Nanobody designs against an Acinetobacter HipA N-terminal subdomain 1 protein

The target is a HipA N-terminal subdomain 1 domain-containing protein from Acinetobacter, or possibly one domain of it. Its binding site spans a helical face and the neighbouring strands and loop.

Target sequence: MSEQKYHWYLIGYTFNDKSNNGNTRNFSIQLPLETFLPPVSKSKLNELSIIGAEWIQKNDPATQPENLFAISICYLGEMTQSQFNA

Starting nanobody: EVQLVESGGGVVQPGRSLRLSCAASGFSFSVYAMHWVRQAPGKGLEWIGNINWLGDTYYNPSLKSLVTISRDDSTNTLYLQMNSLRAEDTAIYYCARDDVPGLPGGYFNPEEVSWGKGTLVTVSS

All structures and outcomes here are computational predictions of the interface, not measurements. Numbering is sequential along each chain. Each design is compared with the template, the best design so far, which at first is the starting nanobody.

1. Binder leucine 54, in CDR2, is mutated to isoleucine. The leucine rests against target Leu33, Pro38 and Lys44. Predicted affinity is essentially unchanged, and the template stays. Isoleucine loses Lys44 but keeps the two nonpolar partners, which may be sufficient.

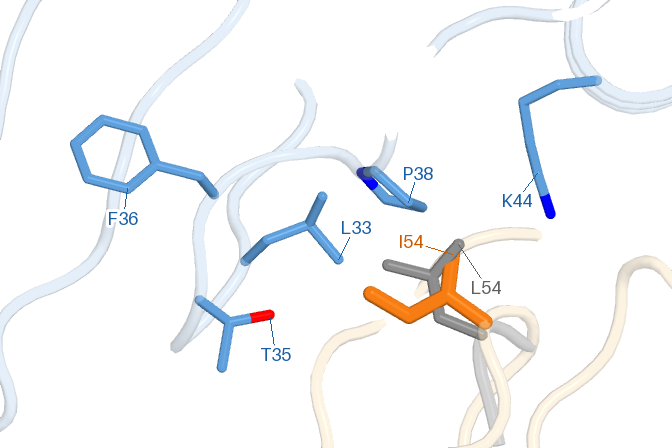
Leucine 54 to isoleucine, with the old side chain gray, the new one orange and target residues, including Leu33, Pro38 and Lys44, blue. Here and below, any dashes link polar atoms that lie close in one sampled model; the description keeps to bonds found in a majority of the models.

2. Two binder mutations come together: leucine 54 to glutamate and, in CDR3, proline 104 to glycine. The leucine covers target Leu33, Pro38 and Lys44, and the proline meets target Tyr6, Pro32 and Glu34. Predicted affinity decreases sharply. No reliable complex emerges, so either charge on a nonpolar patch or a looser CDR3 could be responsible.

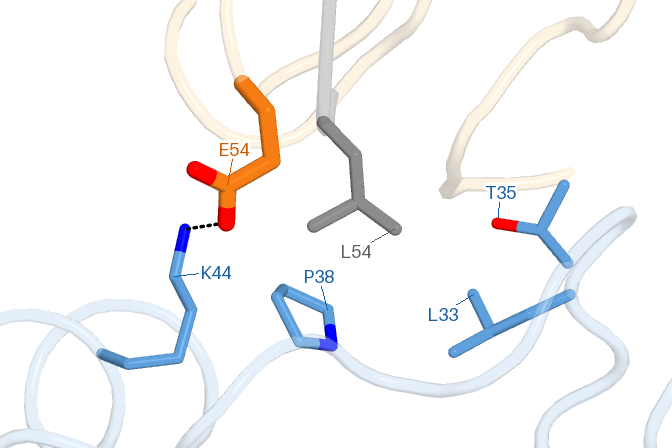
Leucine 54 to glutamate, beside target Leu33, Thr35, Pro38 and Lys44.

3. Binder glycine 105, whose backbone hydrogen-bonds to target Glu34, is mutated to histidine. Predicted affinity holds about level, and the mutation is not kept. The bond persists, and the added ring appears to contribute little.

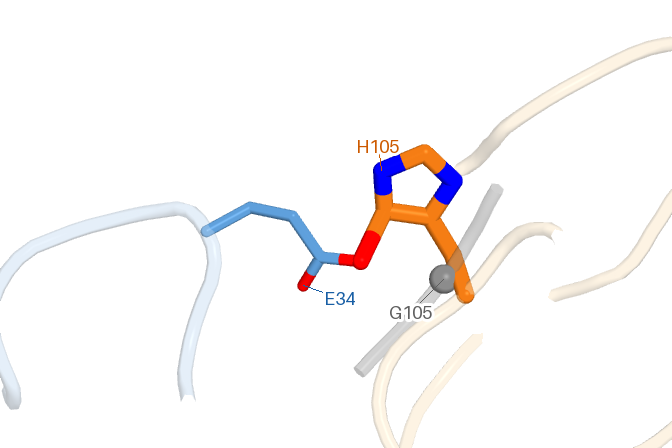
Glycine 105 to histidine, beside target Glu34.

4. This design changes binder tyrosine 58 to lysine and valine 100 to aspartate. The CDR2 tyrosine lies against target Glu34 and hydrogen-bonds to it, while the CDR3 valine only grazes target Lys58. Predicted affinity increases, and this becomes the template. Binder Lys58 forms a salt bridge with target Glu34, and binder Asp100 forms another with target Lys58. Matching charges probably help, though the two contributions cannot be separated.

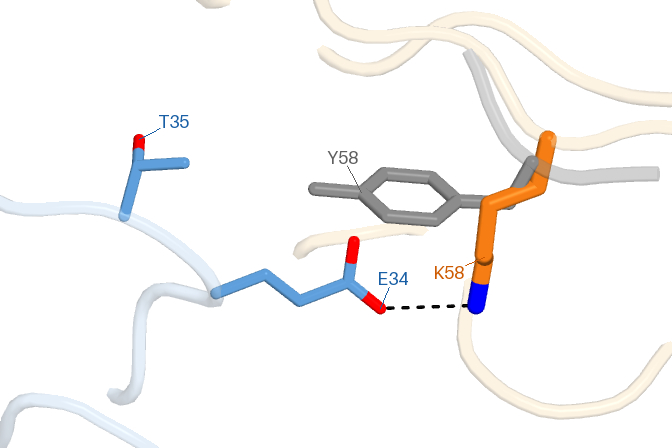
Tyrosine 58 to lysine, beside target Glu34 and Thr35.

5. Binder proline 101, a CDR3 residue lying on Glu54 and Trp55 of the target helix, is mutated to valine. Predicted affinity decreases. Valine keeps both partners and adds target Ile51, but binder Pro104 parts from target Glu34. Proline's rigid ring may help shape the loop.

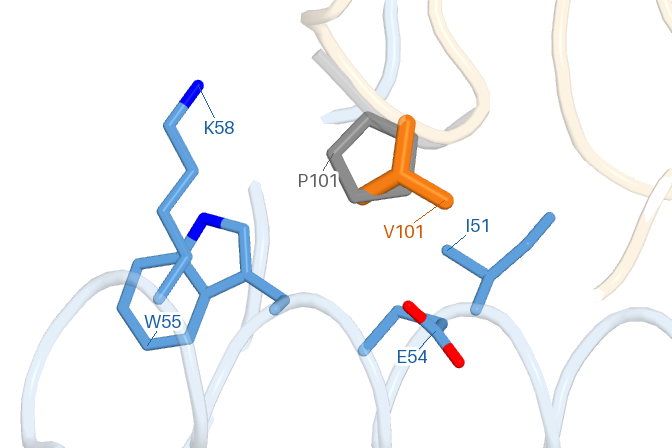
Proline 101 to valine, beside target Ile51, Glu54 and Trp55.

6. The binder mutations are leucine 54 to tryptophan and aspartate 100 to tryptophan. The leucine touches target Leu33, Pro38 and Lys44, and the aspartate pairs with target Lys58. A large decrease in predicted affinity follows. Trp100 leans on target Trp55 and Lys58, but the salt bridge is gone, and binder Arg97 sits near that like-charged lysine. Trp54 keeps Leu33 and Pro38, while binder Trp53 loses target Leu33 and Lys44. Both crowding and poorer charge matching are plausible causes.

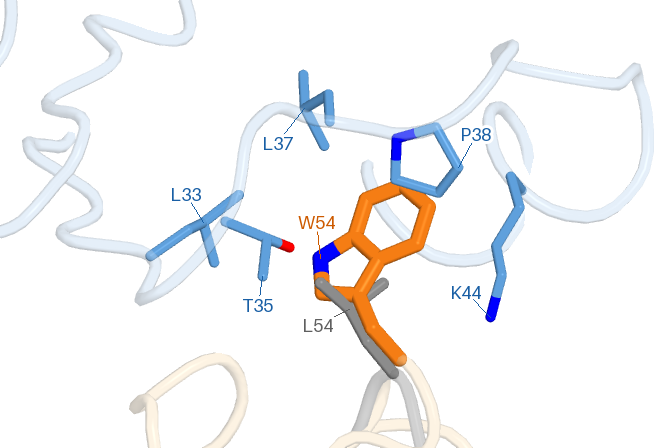
Leucine 54 to tryptophan, beside target Leu33, Pro38 and Lys44.

7. Binder leucine 54, on the patch formed by target Leu33, Pro38 and Lys44, is mutated to asparagine. Predicted affinity decreases steeply. Asparagine merely brushes target Leu33 and Thr35. It is close to leucine in size, so its polarity is the likely problem.

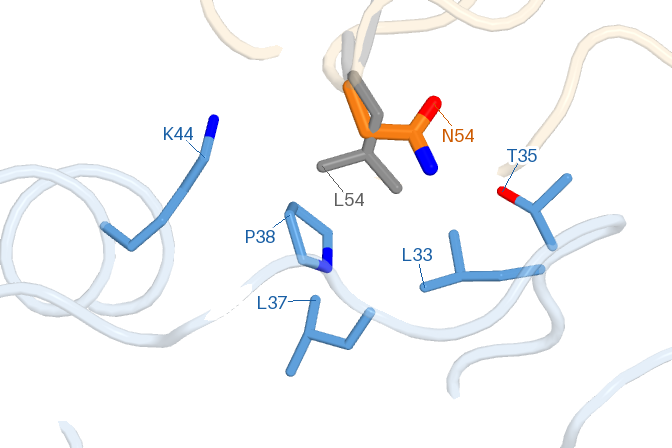
Leucine 54 to asparagine, beside target Leu33, Thr35 and Pro38.

8. Binder proline 101, which contacts target Glu54 and Trp55, is mutated to lysine. The result is a large decrease in predicted affinity. Lysine forms a salt bridge with Glu54 but leaves Trp55, and binder Asp100 loses its bridge to target Lys58. The new charge pair apparently cannot make up for disturbing the loop.

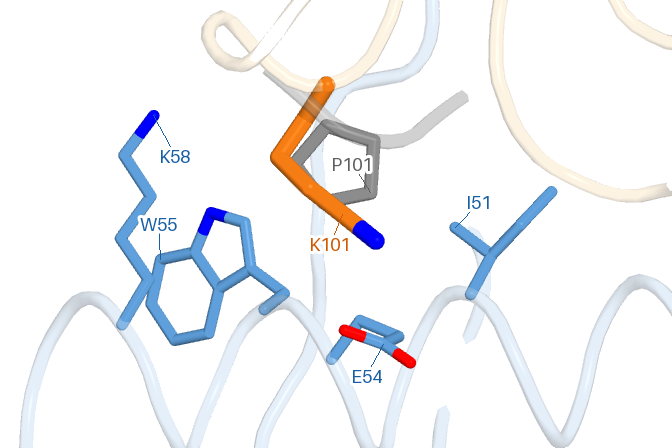
Proline 101 to lysine, beside target Glu54, Trp55 and Lys58.

9. This design takes binder serine 28 to histidine and aspartate 100 to isoleucine. The CDR1 serine hydrogen-bonds to target Glu54, and the aspartate bridges to target Lys58. Predicted affinity decreases. Histidine touches target Ile50 and Glu54 without the hydrogen bond. Isoleucine scarcely reaches target Lys58, which also loses its bond to the backbone of binder Asp99. The lost polar interactions probably outweigh the added packing.

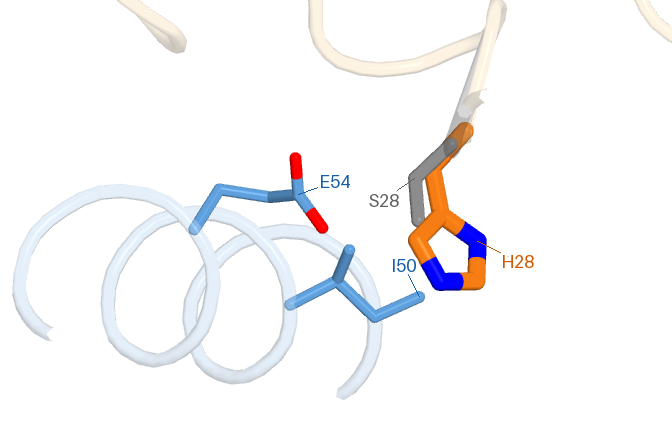
Serine 28 to histidine, beside target Ile50 and Glu54.

10. Binder lysine 58 is mutated to asparagine, and proline 101 to glutamate. The lysine pairs with target Glu34, and the proline sits on target Glu54 and Trp55. Predicted affinity decreases greatly. The binder cannot be placed with confidence, so the reason is tentative: the mutations remove a charge pair and may bring two glutamates together.

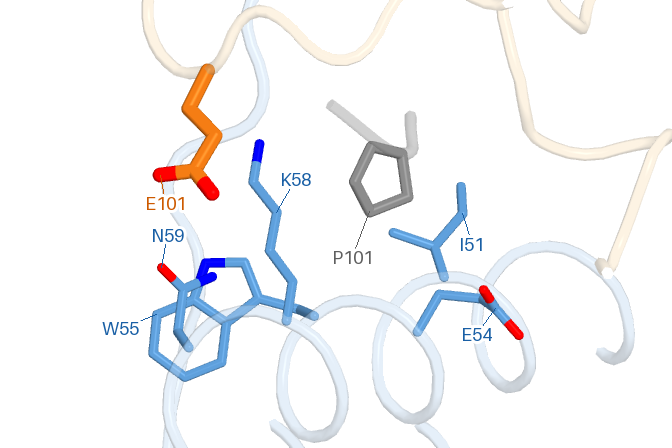
Proline 101 to glutamate, laid onto the template's pose beside target Glu54, Trp55 and Lys58.

11. Binder tryptophan 53, in CDR2, is mutated to phenylalanine. The tryptophan nestles among target Leu33, Leu37, Lys44, Glu47, Leu48 and Ile51. Predicted affinity decreases by a wide margin. Phenylalanine gains target Leu31 but gives up Leu37, Lys44 and Glu47, suggesting that a single ring is too small to span this pocket.

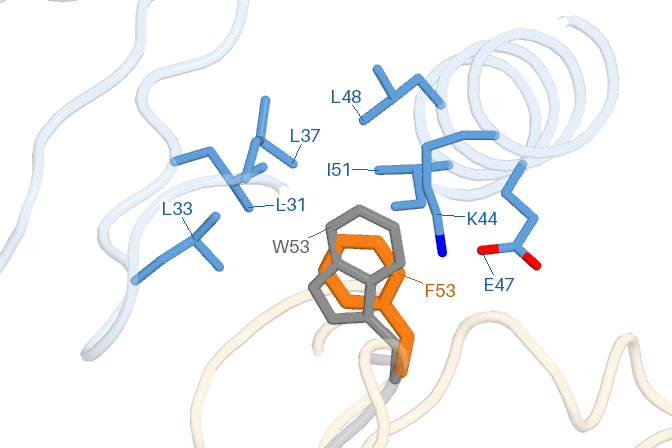
Tryptophan 53 to phenylalanine, among target Leu33, Leu37, Leu48 and Ile51.

12. Binder leucine 103, a CDR3 residue resting on target Pro32, is mutated to glycine. Predicted affinity increases, making this design the template. Glycine only skims target Leu31, and binder Pro104 loses target Glu34, so the contacts do not explain the gain. Glycine may let the loop settle with less strain.

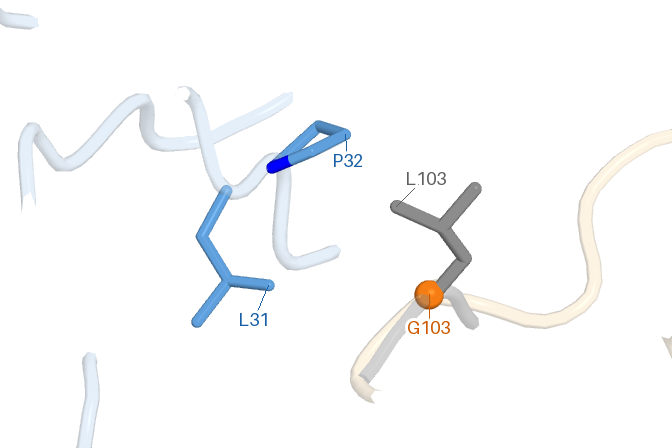
Leucine 103 to glycine, beside target Leu31 and Pro32.

13. Binder leucine 54, still against target Leu33, Pro38 and Lys44, is mutated to glutamate on its own. Predicted affinity decreases sharply. Glutamate forms a salt bridge with Lys44, but the nonpolar packing disappears, and binder Trp53 loses target Leu37 and Leu48. As with asparagine, a polar group seems ill suited to this patch.

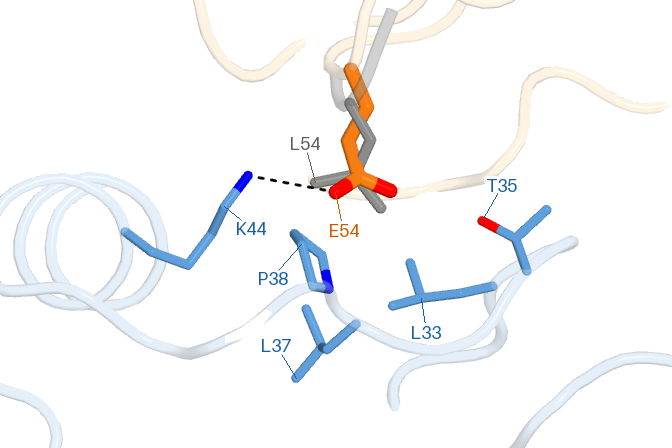
Leucine 54 to glutamate, beside target Leu33, Leu37, Pro38 and Lys44.

14. The binder mutations are aspartate 100 to glycine and tyrosine 107 to threonine, both in CDR3. The aspartate pairs with target Lys58, while the tyrosine has no consistent target partner. There is a large decrease in predicted affinity. The salt bridge vanishes, binder Pro101 leaves target Trp55, and threonine finds no steady contact. Lost charge pairing and altered loop support could both contribute.

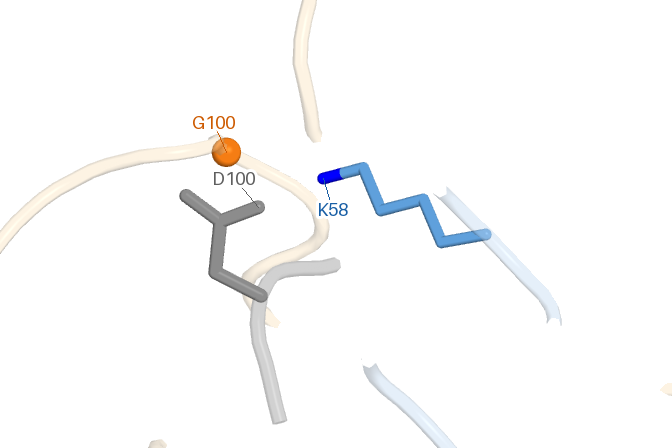
Aspartate 100 to glycine near target Lys58, with the template laid onto the new pose.

15. Binder aspartate 99, whose backbone hydrogen-bonds to target Lys58, is mutated to tyrosine. Predicted affinity decreases. Tyrosine keeps the bond and lies against that lysine, but binder Arg97 now sits close to it too. The aspartate may have been offsetting repulsion between these positive charges.

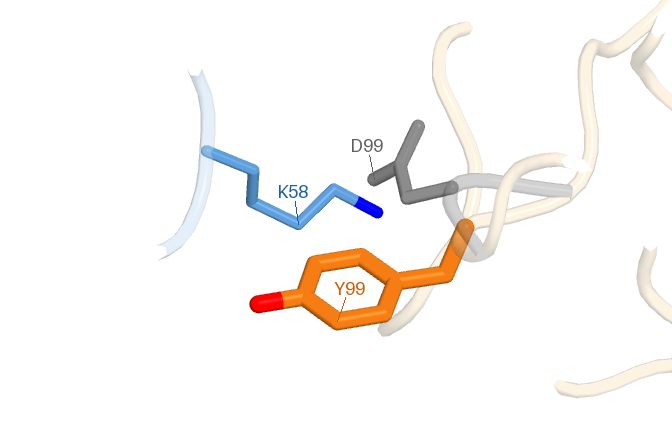
Aspartate 99 to tyrosine, beside target Lys58.

16. This design changes binder serine 28 to glycine and glycine 102 to leucine. The serine hydrogen-bonds to target Glu54, and Gly102 lightly touches target Leu31, Pro32, Leu33 and Ile51. Predicted affinity decreases greatly. Gly28 bonds to Glu54 through its backbone, and Leu102 reaches target Ile29 and Trp55. Binder Asp100 loses its salt bridge and Pro101 its hold on Trp55, so the added bulk may displace CDR3, although neither mutation is tested alone.

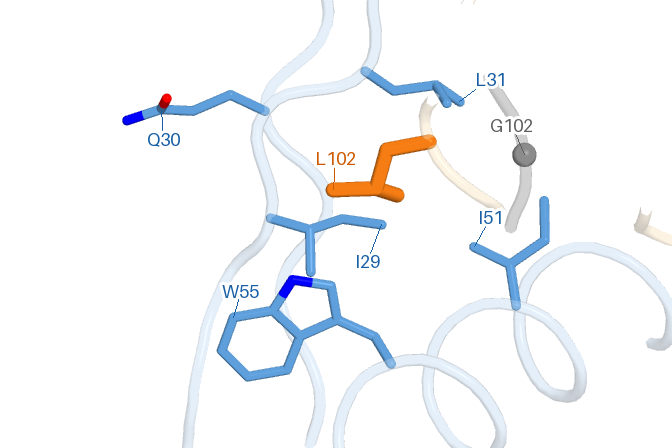
Glycine 102 to leucine, beside target Ile29, Leu31, Ile51 and Trp55.

17. Binder tryptophan 53 is mutated to phenylalanine, and proline 101 to valine. The tryptophan fills the pocket around target Leu37 and Leu48, and the proline meets target Glu54 and Trp55. Predicted affinity decreases steeply. Phenylalanine holds only target Leu31, Leu33 and Ile51. Valine adds Ile51, but binder Asp100 loses its salt bridge. Each mutation is unfavorable alone, so an underfilled pocket and an altered loop probably both count.

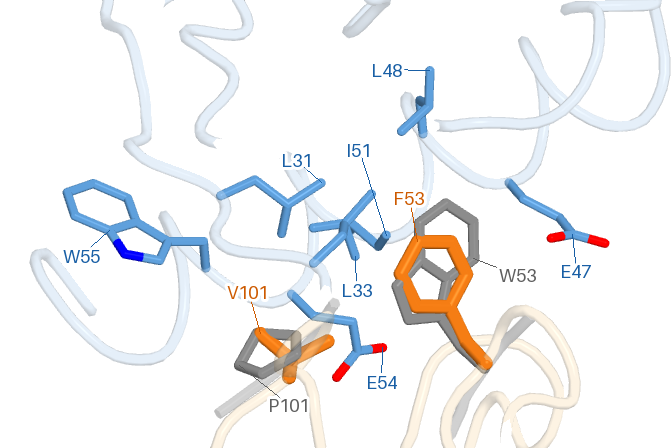
Tryptophan 53 to phenylalanine and proline 101 to valine, beside target Leu33, Ile51, Glu54 and Trp55.

Design 12 is the best overall, with a confidently modelled interface and a large increase in predicted affinity over the start. It carries tyrosine 58 to lysine, valine 100 to aspartate and leucine 103 to glycine.

Final sequence: EVQLVESGGGVVQPGRSLRLSCAASGFSFSVYAMHWVRQAPGKGLEWIGNINWLGDTKYNPSLKSLVTISRDDSTNTLYLQMNSLRAEDTAIYYCARDDDPGGPGGYFNPEEVSWGKGTLVTVSS

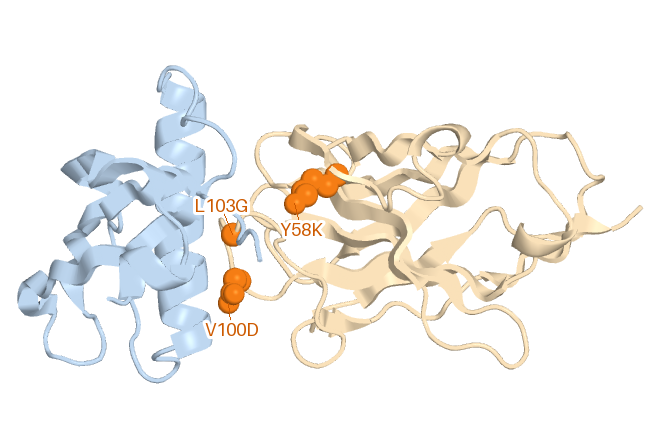
The final complex, with the target pale blue, the binder pale orange and side chains that differ from the start as orange spheres.

The predictions favor a hydrophobic centre in CDR2: tryptophan at binder position 53 to fill the pocket, and leucine or isoleucine at 54 against target Leu33 and Pro38. Around it they favor complementary charges, with binder Lys58 facing target Glu34 and binder Asp99 and Asp100 near target Lys58. The best design also retains hydrogen bonds from binder Ser28 and Tyr32 to target Glu54 and from binder Asp56 to target Thr35, with binder Val31 and Pro104 adding packing.

In CDR3, the predictions prefer proline at 101, glycine at 103 and, less certainly, glycine at 102, while 105 tolerates histidine. They disfavor a smaller ring at binder position 53, polar side chains at 54, and new salt bridges made at the expense of existing packing.